Mutational analysis of a minibinder against a Shouchella PepSY domain-containing protein

The target is a PepSY domain-containing protein from Shouchella, and the sequence used may represent one domain of it. The site spans several strands, the adjoining helices and loops, and a segment near the N-terminus.

Target sequence: MKKLQVTLASTFMVMALMACNQDNNGNNDNAPEQEADLGTEQGQGADSSEDLNNADIQVDMETAVSEFENAYPDASISSIELEAERGTWQYEIQGLDDEKEYEIIVDAKTQEVTKEREEALDANDAGGVERQEDALDMDNIIDPQEAVDIALSEAEGAISSWKLEKDDQVTYYEVTVTNAGNDYDIKLDATNGEVLGTDRDD

The binder is a 79-residue minibinder that meets the target with two helices.

Starting sequence: LEEQLARAFAEMIRLYYEAKKIKKKIKQVLKNVPPDGEAKAKAEKEEAELKEEYRLLKKELKRARRKEHQLKLKIAALQ

Backbone model:
């Protein structure tokens, strides 16, 4: 039998190569200038209310997950994102069953829940197809804080969001670090914290 | 199959960067908009349209990733 030789490159590895397009990581000649003499040496690229490290988070991920399970007890979670929306930190949780997809918003301070969307899956995705591919296994992942700490070892800046989802059979965190108006997306294997790639969004 | 995989990979990468561009537009759409009036209402409508475009693009990206994954499996099975 003759074998076809195919290079099976990880999707994550290629995204890392895309991120290396000659932009400097962390060396920032375009840092926002402070207009007032504050005597500090810190960069001013991020709004402090938009930095997770300075945010008043009262709701942990597990609590936000339980709100989704209360709202949709027969659905599986497919993604969890924590981000600031207009100065308010919130979880955006998406999930699905065999026929429909759902989204809720959970306020990260008050735990207030909004059912944001319900819609039917496309016929090709229904019947458990998308559910089987996208459902997260939450039992064997690192904490979001560990993901944030690893991301900060890769890039300096404010933590503007993190997202947990599954792609190509890999559950991963994507942590966004903002510095001087540039976003650095750090993708981590959610089971062990291994850096899968980085991407600078210009 | 190899050429199909290369096209699927390129489409996946294209969609990834389009989604990031739209997310950046969403972050900008309410900047420098007066707090009241017709301009705010118009900006909020634009934000909603961009969020829907982002959502659909993310669904398309997931579908493209599945297609690329399936092609990788088919190629691996021939080895």
């Amino acid at each position: 039998m003759k074998k076809l030789q195919v290079t099976l490159a990880s999707t994550f590895m290629v995204m890392a190569l895309m991120a290396c397009n000659q932009d400097n990581n962390g060396n920032n000649d375009n840092a926002p200038e402070q207009e007032a003499d504050l005597g500090t040496e810190q960069g001013q690229g991020a709004d402090s209310s938009e930095d997770l490290n300075n945010a008043d988070i009262q709701v942990d991920m597990e609590t936000a997950v339980s709100e989704f399970e209360n709202a949709y007890p027969d659905a599986s979670i497919s993604s969890i994102e924590l981000e600031a929306e207009r100065g308010t930190w919130q979880y955006e949780i998406q999930g699905l069953d065999d026929e429909k997809e759902y989204e809720i918003i959970v306020d990260a301070k008050t735990q207030e829940v909004t059912k944001e969307r319900e819609e039917a899956l496309d016929a090709n995705d229904a019947g458990g197809v998308e559910r089987q591919e996208d459902a997260l296994d939450m039992d064997n992942i690192i904490d979001p804080q560990e993901a944030v700490d690893i991301a900060l070892s890769e890039a300096e800046g404010a933590i503007s969001s993190w997202k947990l989802e599954k792609d190509d059979q890999v559950t991963y965190y994507e942590v966004t670090v903002t510095n001087a108006g540039n976003d650095y997306d750090i993708k981590l294997d959610a089971t062990n914290g291994e850096v899968l790639g980085t991407d600078r969004d210009d | 199959l190899e050429e199909q995989l290369a096209r699927a990979f390129a489409e996946m990468i294209r969609l990834y960067y389009e989604a990031k561009k739209i997310k950046k537009k969403i972050k900008q759409v309410l900047k420098n908009v007066p707090p009241d009036g017709e301009a705010k209402a118009k900006a909020e409508k634009e934000e909603a349209e961009l969020k829907e475009e982002y959502r659909l693009l993310k669904k398309e990206l997931k579908r493209a990733r599945r297609k690329e994954h399936q092609l990788k499996l088919k190629i691996a099975a021939l080895q």

All structures and binding effects are model predictions, and experiments might show otherwise. Each mutant is made from, and compared with, the current lead, which is initially the starting design.

1. If binder Glu2 is mutated to Leu, the binder is predicted to bind about equally well. Neither side chain, at the start of helix 1, makes a lasting contact with the target. The pose shifts, with binder Lys62 gaining a salt bridge to target Glu130 and binder Lys27 losing its bridge to target Asp183. The mutation is not kept.

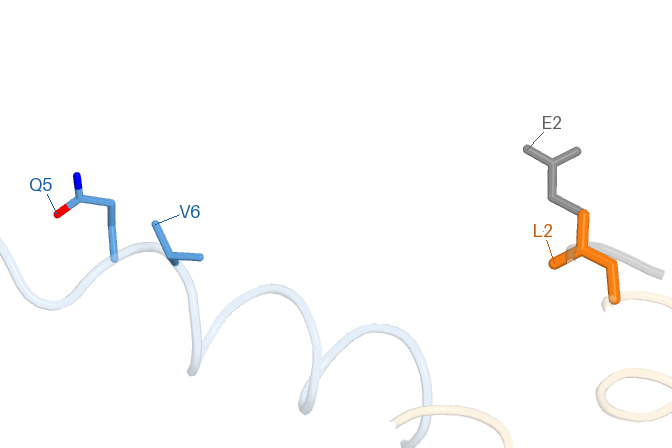
Binder Glu2 to Leu, with the old side chain in gray, the new one in orange, and target Gln5 and Val6 in blue. Throughout, dashed lines are the polar contacts of just the one model drawn; the text follows the consensus of the predictions, so the two can differ.

2. It seems that Tyr16 to Ile, when placed in the current lead, is of little consequence for predicted binding. On helix 1, Tyr16 rests against target Met15 and hydrogen bonds to target Asp199, whereas Ile holds neither contact. In the shifted pose, binder Arg66 gains contacts with target Val129 and the backbone of target Asn124, which may offset the losses along helix 1. Tyr16 is retained.

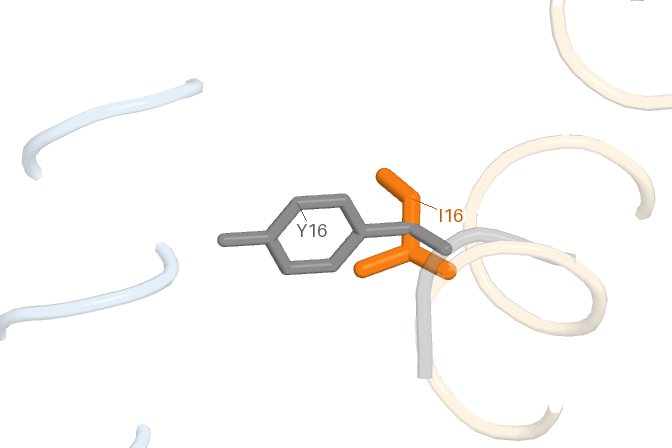
Binder Tyr16 to Ile, with the old binder overlaid on the new pose and no target residue near enough to draw.

3. A change is made to binder helix 2: Lys58 to Tyr. The predicted outcome for binding is an improvement. Lys58 places a positive charge close to target Lys163, while Tyr hydrogen bonds to target Lys163 and Glu165 and lies against the latter. The gain probably comes from replacing a repulsion with a neutral side chain whose hydroxyl suits either charge. This mutant becomes the current lead.

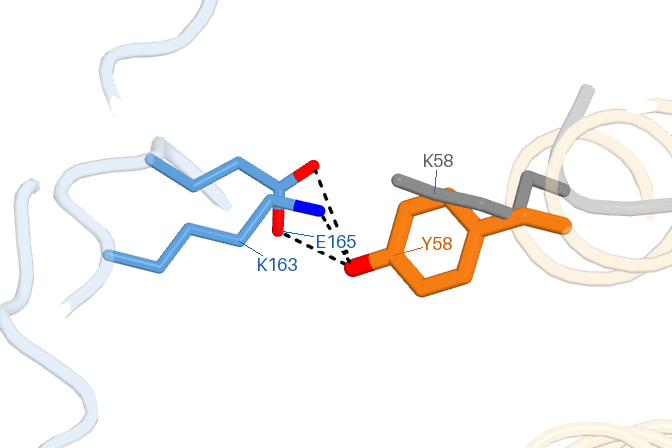
Binder Lys58 to Tyr, with target Lys163 and Glu165.

4. If Lys27 to Ser and Lys59 to His are made together, the binder is expected to bind worse. On helix 1, Ser27 loses the salt bridge to target Asp183. On helix 2, His59 offers only a hydrogen bond to target Glu101, where Lys pairs with target Glu101 and Glu119. Each mutation removes positive charge facing an acidic surface, but this mutant does not separate their effects. Neither is kept.

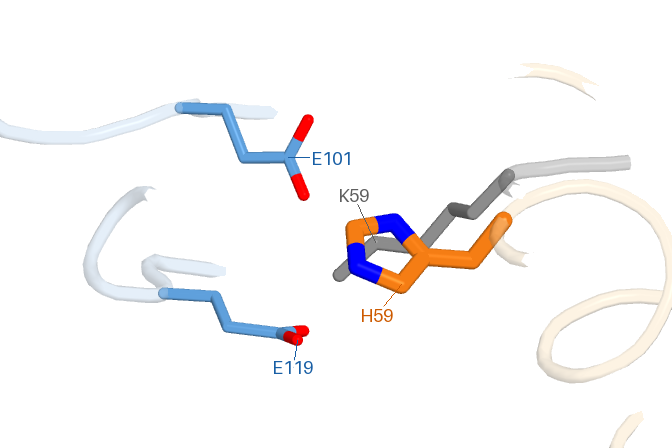
Binder Lys59 to His, with target Glu101 and Glu119.

5. Lys23 to Tyr, when placed in the current lead, appears unfavorable to modelled binding. Lys23, on helix 1, forms salt bridges with target Glu81 and Glu83. Tyr instead hydrogen bonds to target Asp183 and leans on target Asp201, and the binder adopts a different pose. This suggests that the lysine's charge helps set the binder's position, and Lys23 stays.

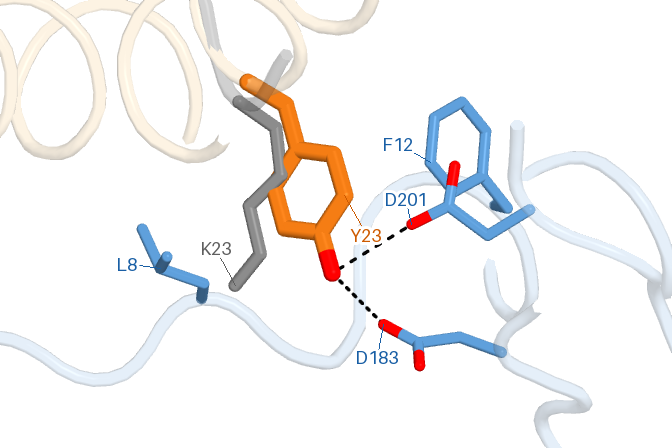
Binder Lys23 to Tyr, with the old binder overlaid on the new pose and target Leu8, Phe12, Asp183 and Asp201 shown.

6. Binder Glu47, on helix 2, is changed to Tyr. The computed outcome for binding is essentially no change. Glu47 has mixed surroundings, pairing with target Arg86 while lying near the like charge of target Glu85. Tyr hydrogen bonds to that glutamate and packs against the arginine. An attraction and a repulsion disappear together and may roughly cancel. The current lead is unchanged.

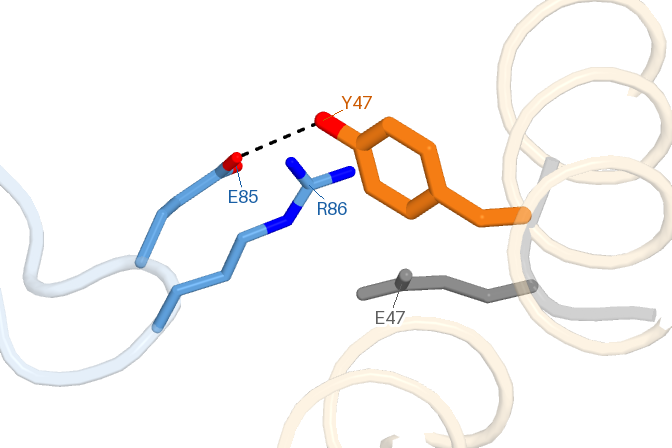
Binder Glu47 to Tyr, with target Glu85 and Arg86.

7. If Lys59 is mutated to Asn, the binder is predicted to bind worse. The salt bridges to target Glu101 and Glu119 give way to a glancing contact with the latter, and binder Lys62 parts from target Asp134 as the pose shifts. Asn is shorter and uncharged, so it probably cannot satisfy this acidic pair. Lys59 is retained.

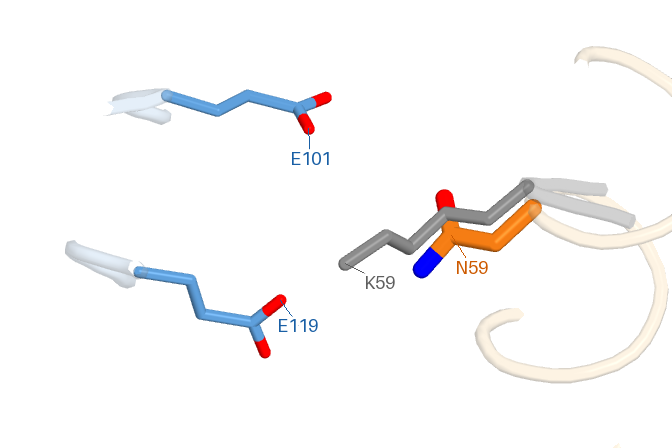
Binder Lys59 to Asn, with target Glu101 and Glu119.

8. It seems that Glu47 to Lys, in the current lead, is unfavorable to predicted binding. Lys trades the salt bridge with target Arg86 for one with target Glu85, which looks reasonable locally. However, the pose shifts, and although new pairs form, binder Lys23 loses target Glu81 and Glu83 and binder Lys20 loses target Asp185. The cost may lie in this wider rearrangement. The mutation is dropped.

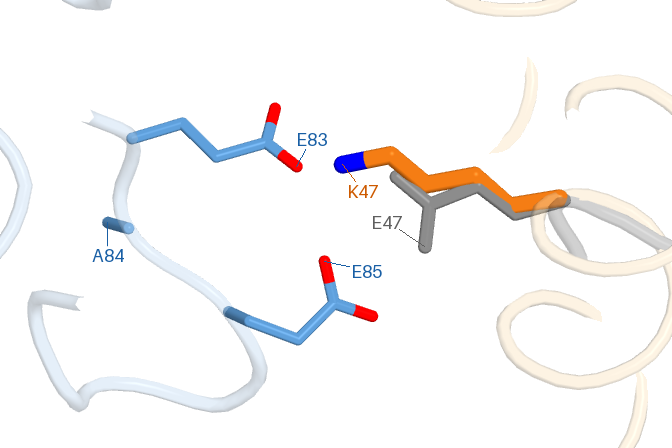
Binder Glu47 to Lys, with the old binder overlaid on the new pose and target Glu83, Ala84 and Glu85 shown.

9. Two changes are made to binder helix 2: Glu52 to Ala and Gln70 to Gly. The predicted outcome for binding is a decline. Ala52 gives up a salt bridge to target Arg117, and binder Lys23 separates from target Glu83. Position 70 has no persistent contact before or after, although glycine generally destabilizes helices. Either mutation could be responsible, and neither is carried forward.

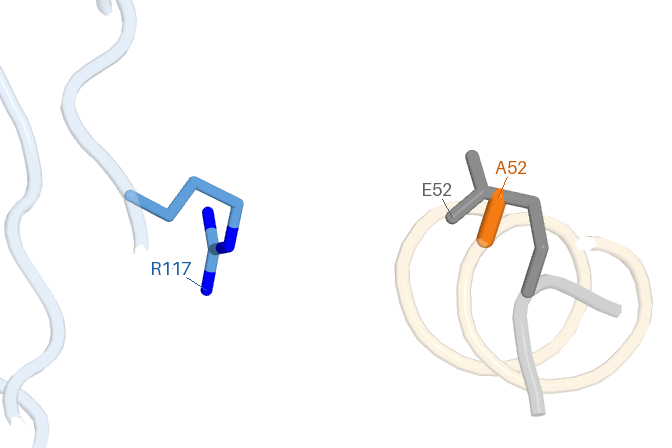
Binder Glu52 to Ala, with target Arg117.

10. If Glu47 to Val and Glu68 to Tyr are both made on helix 2, the binder is expected to bind better. Val47 sheds the repulsion with target Glu85 along with the bridge to target Arg86, and neither residue at position 68 engages the target consistently in this comparison. In the shifted pose, binder Met12 meets target Thr11 and binder Leu30 meets target Glu85. Removing negative charge may help against so acidic a target, but neither mutation can be credited alone. The double mutant becomes the current lead.

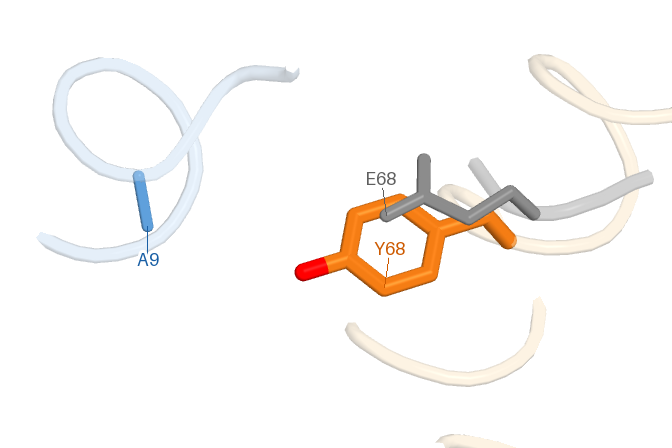
Binder Glu68 to Tyr, with target Ala9.

11. Tyr16 to Met and Glu44 to Trp, placed together in the current lead, appear strongly unfavorable to predicted binding. Beforehand, Tyr16 contacts target Met15 and Asp199, and Glu44 on helix 2 only grazes target Arg86. The mutant cannot be placed reliably on the target, so its contacts offer no explanation. The earlier tolerance of Ile16 casts some suspicion on Trp44, but it involves a different side chain and background. Both mutations are discarded.

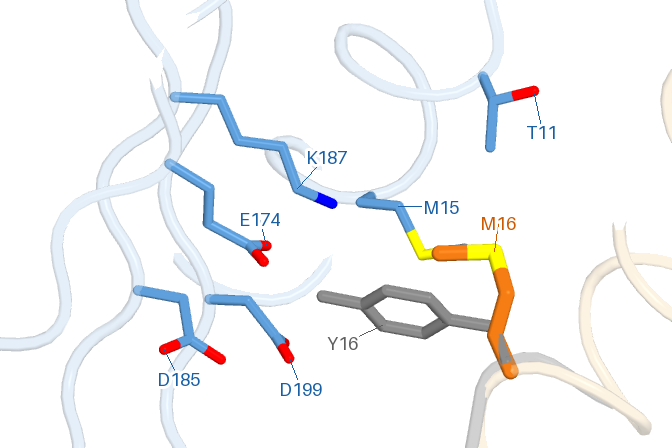
Binder Tyr16 to Met, with the mutant overlaid on the earlier design's pose and target Thr11, Met15, Glu174, Asp185, Lys187 and Asp199 shown.

12. Lys59 to Asn is made again, now in the binder carrying Val47 and Tyr68. The computed outcome for binding is a large decline. The salt bridges to target Glu101 and Glu119 vanish, leaving Asn just brushing the former, and binder Met12 loses target Thr11. A decline in both backgrounds supports the need for a long, positive side chain here. Lys59 stays.

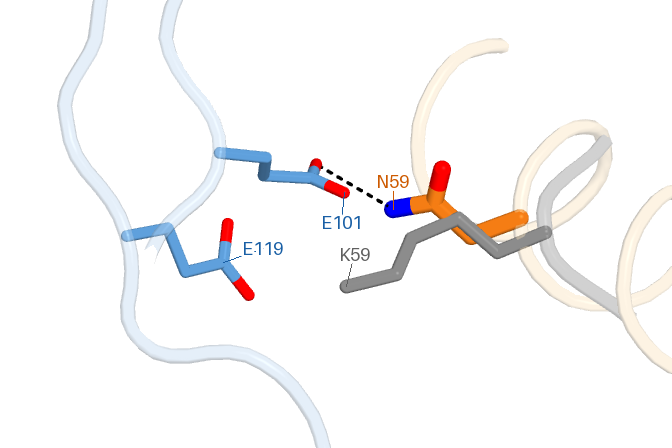
Binder Lys59 to Asn, shown beside target Glu101 and Glu119.

13. If Gln4 is mutated to Lys, the binder is predicted to bind about as well as before. This position, early in helix 1, has no stable target partner in either form, and the packing of binder Met12 against target Thr11 lapses. Added positive charge away from the interface seems to bring little. The mutation is not kept.

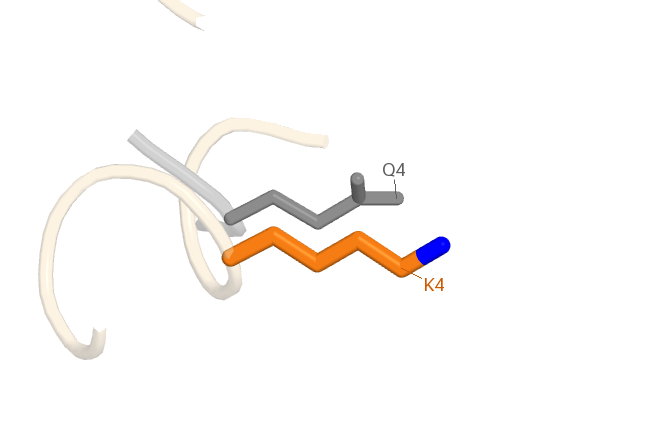
Binder Gln4 to Lys, with no target residue near enough to draw.

14. It seems that Ile13 to Val, on helix 1 of the current lead, is inconsequential for modelled binding. The smaller side chain no longer rests on target Met15. Binder Met12 and Arg66 also lose target Thr11 and Asp134, respectively, which suggests that these contacts contribute little. Ile13 is retained.

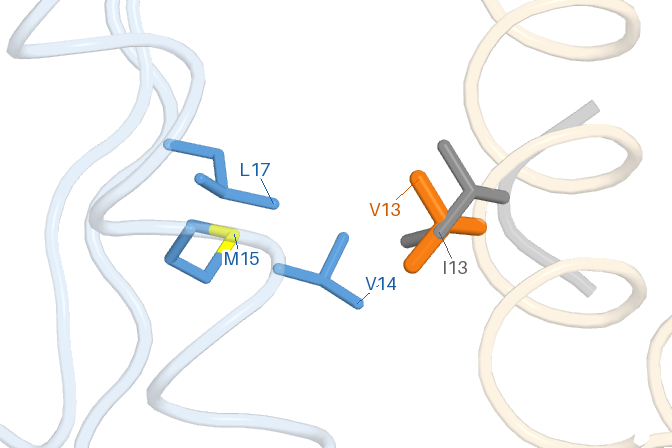
Binder Ile13 to Val, with target Val14, Met15 and Leu17.

15. A change is made to binder helix 1: Met12 to Lys. The predicted outcome for binding is an improvement. The contact of Met with target Thr11, which comes and goes among earlier mutants, is replaced by a salt bridge to target Asp167. As the pose shifts, binder Arg66 gains target Val129 and Glu130, binder His69 hydrogen bonds to target Glu133, and binder Lys62 and Arg66 release target Asp134. The new charge pair probably anchors helix 1 more firmly, although the rearrangement may also contribute. This mutant becomes the current lead.

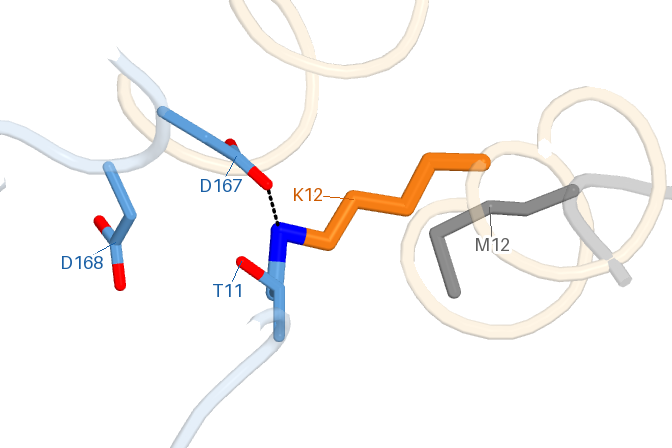
Binder Met12 to Lys, with target Thr11, Asp167 and Asp168.

The best design overall is mutant 15, which carries Met12 to Lys, Glu47 to Val, Lys58 to Tyr and Glu68 to Tyr. It is predicted to bind far better than the starting design, and its interface is modelled with confidence.

Final sequence: LEEQLARAFAEKIRLYYEAKKIKKKIKQVLKNVPPDGEAKAKAEKEVAELKEEYRLLYKELKRARRKYHQLKLKIAALQ

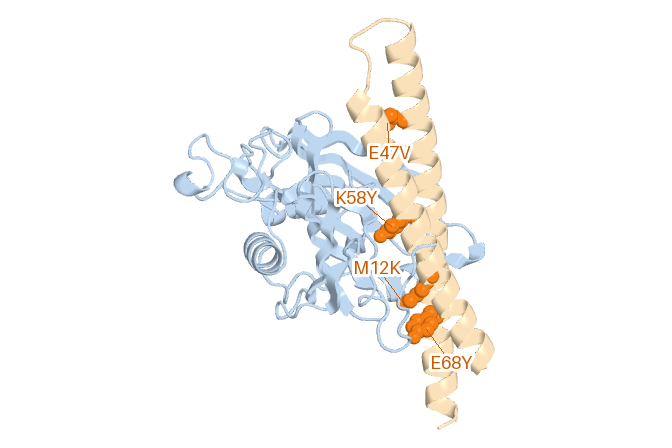
The whole final complex, with the target in pale blue, the binder in pale orange, and side chains that differ from the start as orange spheres.

The predictions favor long, positive side chains placed directly opposite the target's carboxylates. The best-supported are binder Lys59 at target Glu101 and Glu119, binder Lys23 at target Glu81 and Glu83, and binder Lys12 at target Asp167. Binder Lys20, Lys51, Arg55, Arg63, Arg65, Arg66 and Lys72 extend this network of salt bridges in the final model, although no mutant tests them.

Where the target mixes charges, the predictions lean toward neutral residues. Binder Tyr58 suits target Lys163 and Glu165. Near target Glu85 and Arg86, binder position 47 tolerates Tyr and fares worse with Lys, while Val is favored in combination with binder Tyr68, which ends up against target Asp168. Binder positions 2, 4 and 13 appear indifferent to the mutations tried, and position 16 accepts Ile. The predictions disfavor neutral replacements for binder Lys23 or Lys59, a positive charge beside target Lys163, and the binder combinations of Ala52 with Gly70 and Met16 with Trp44.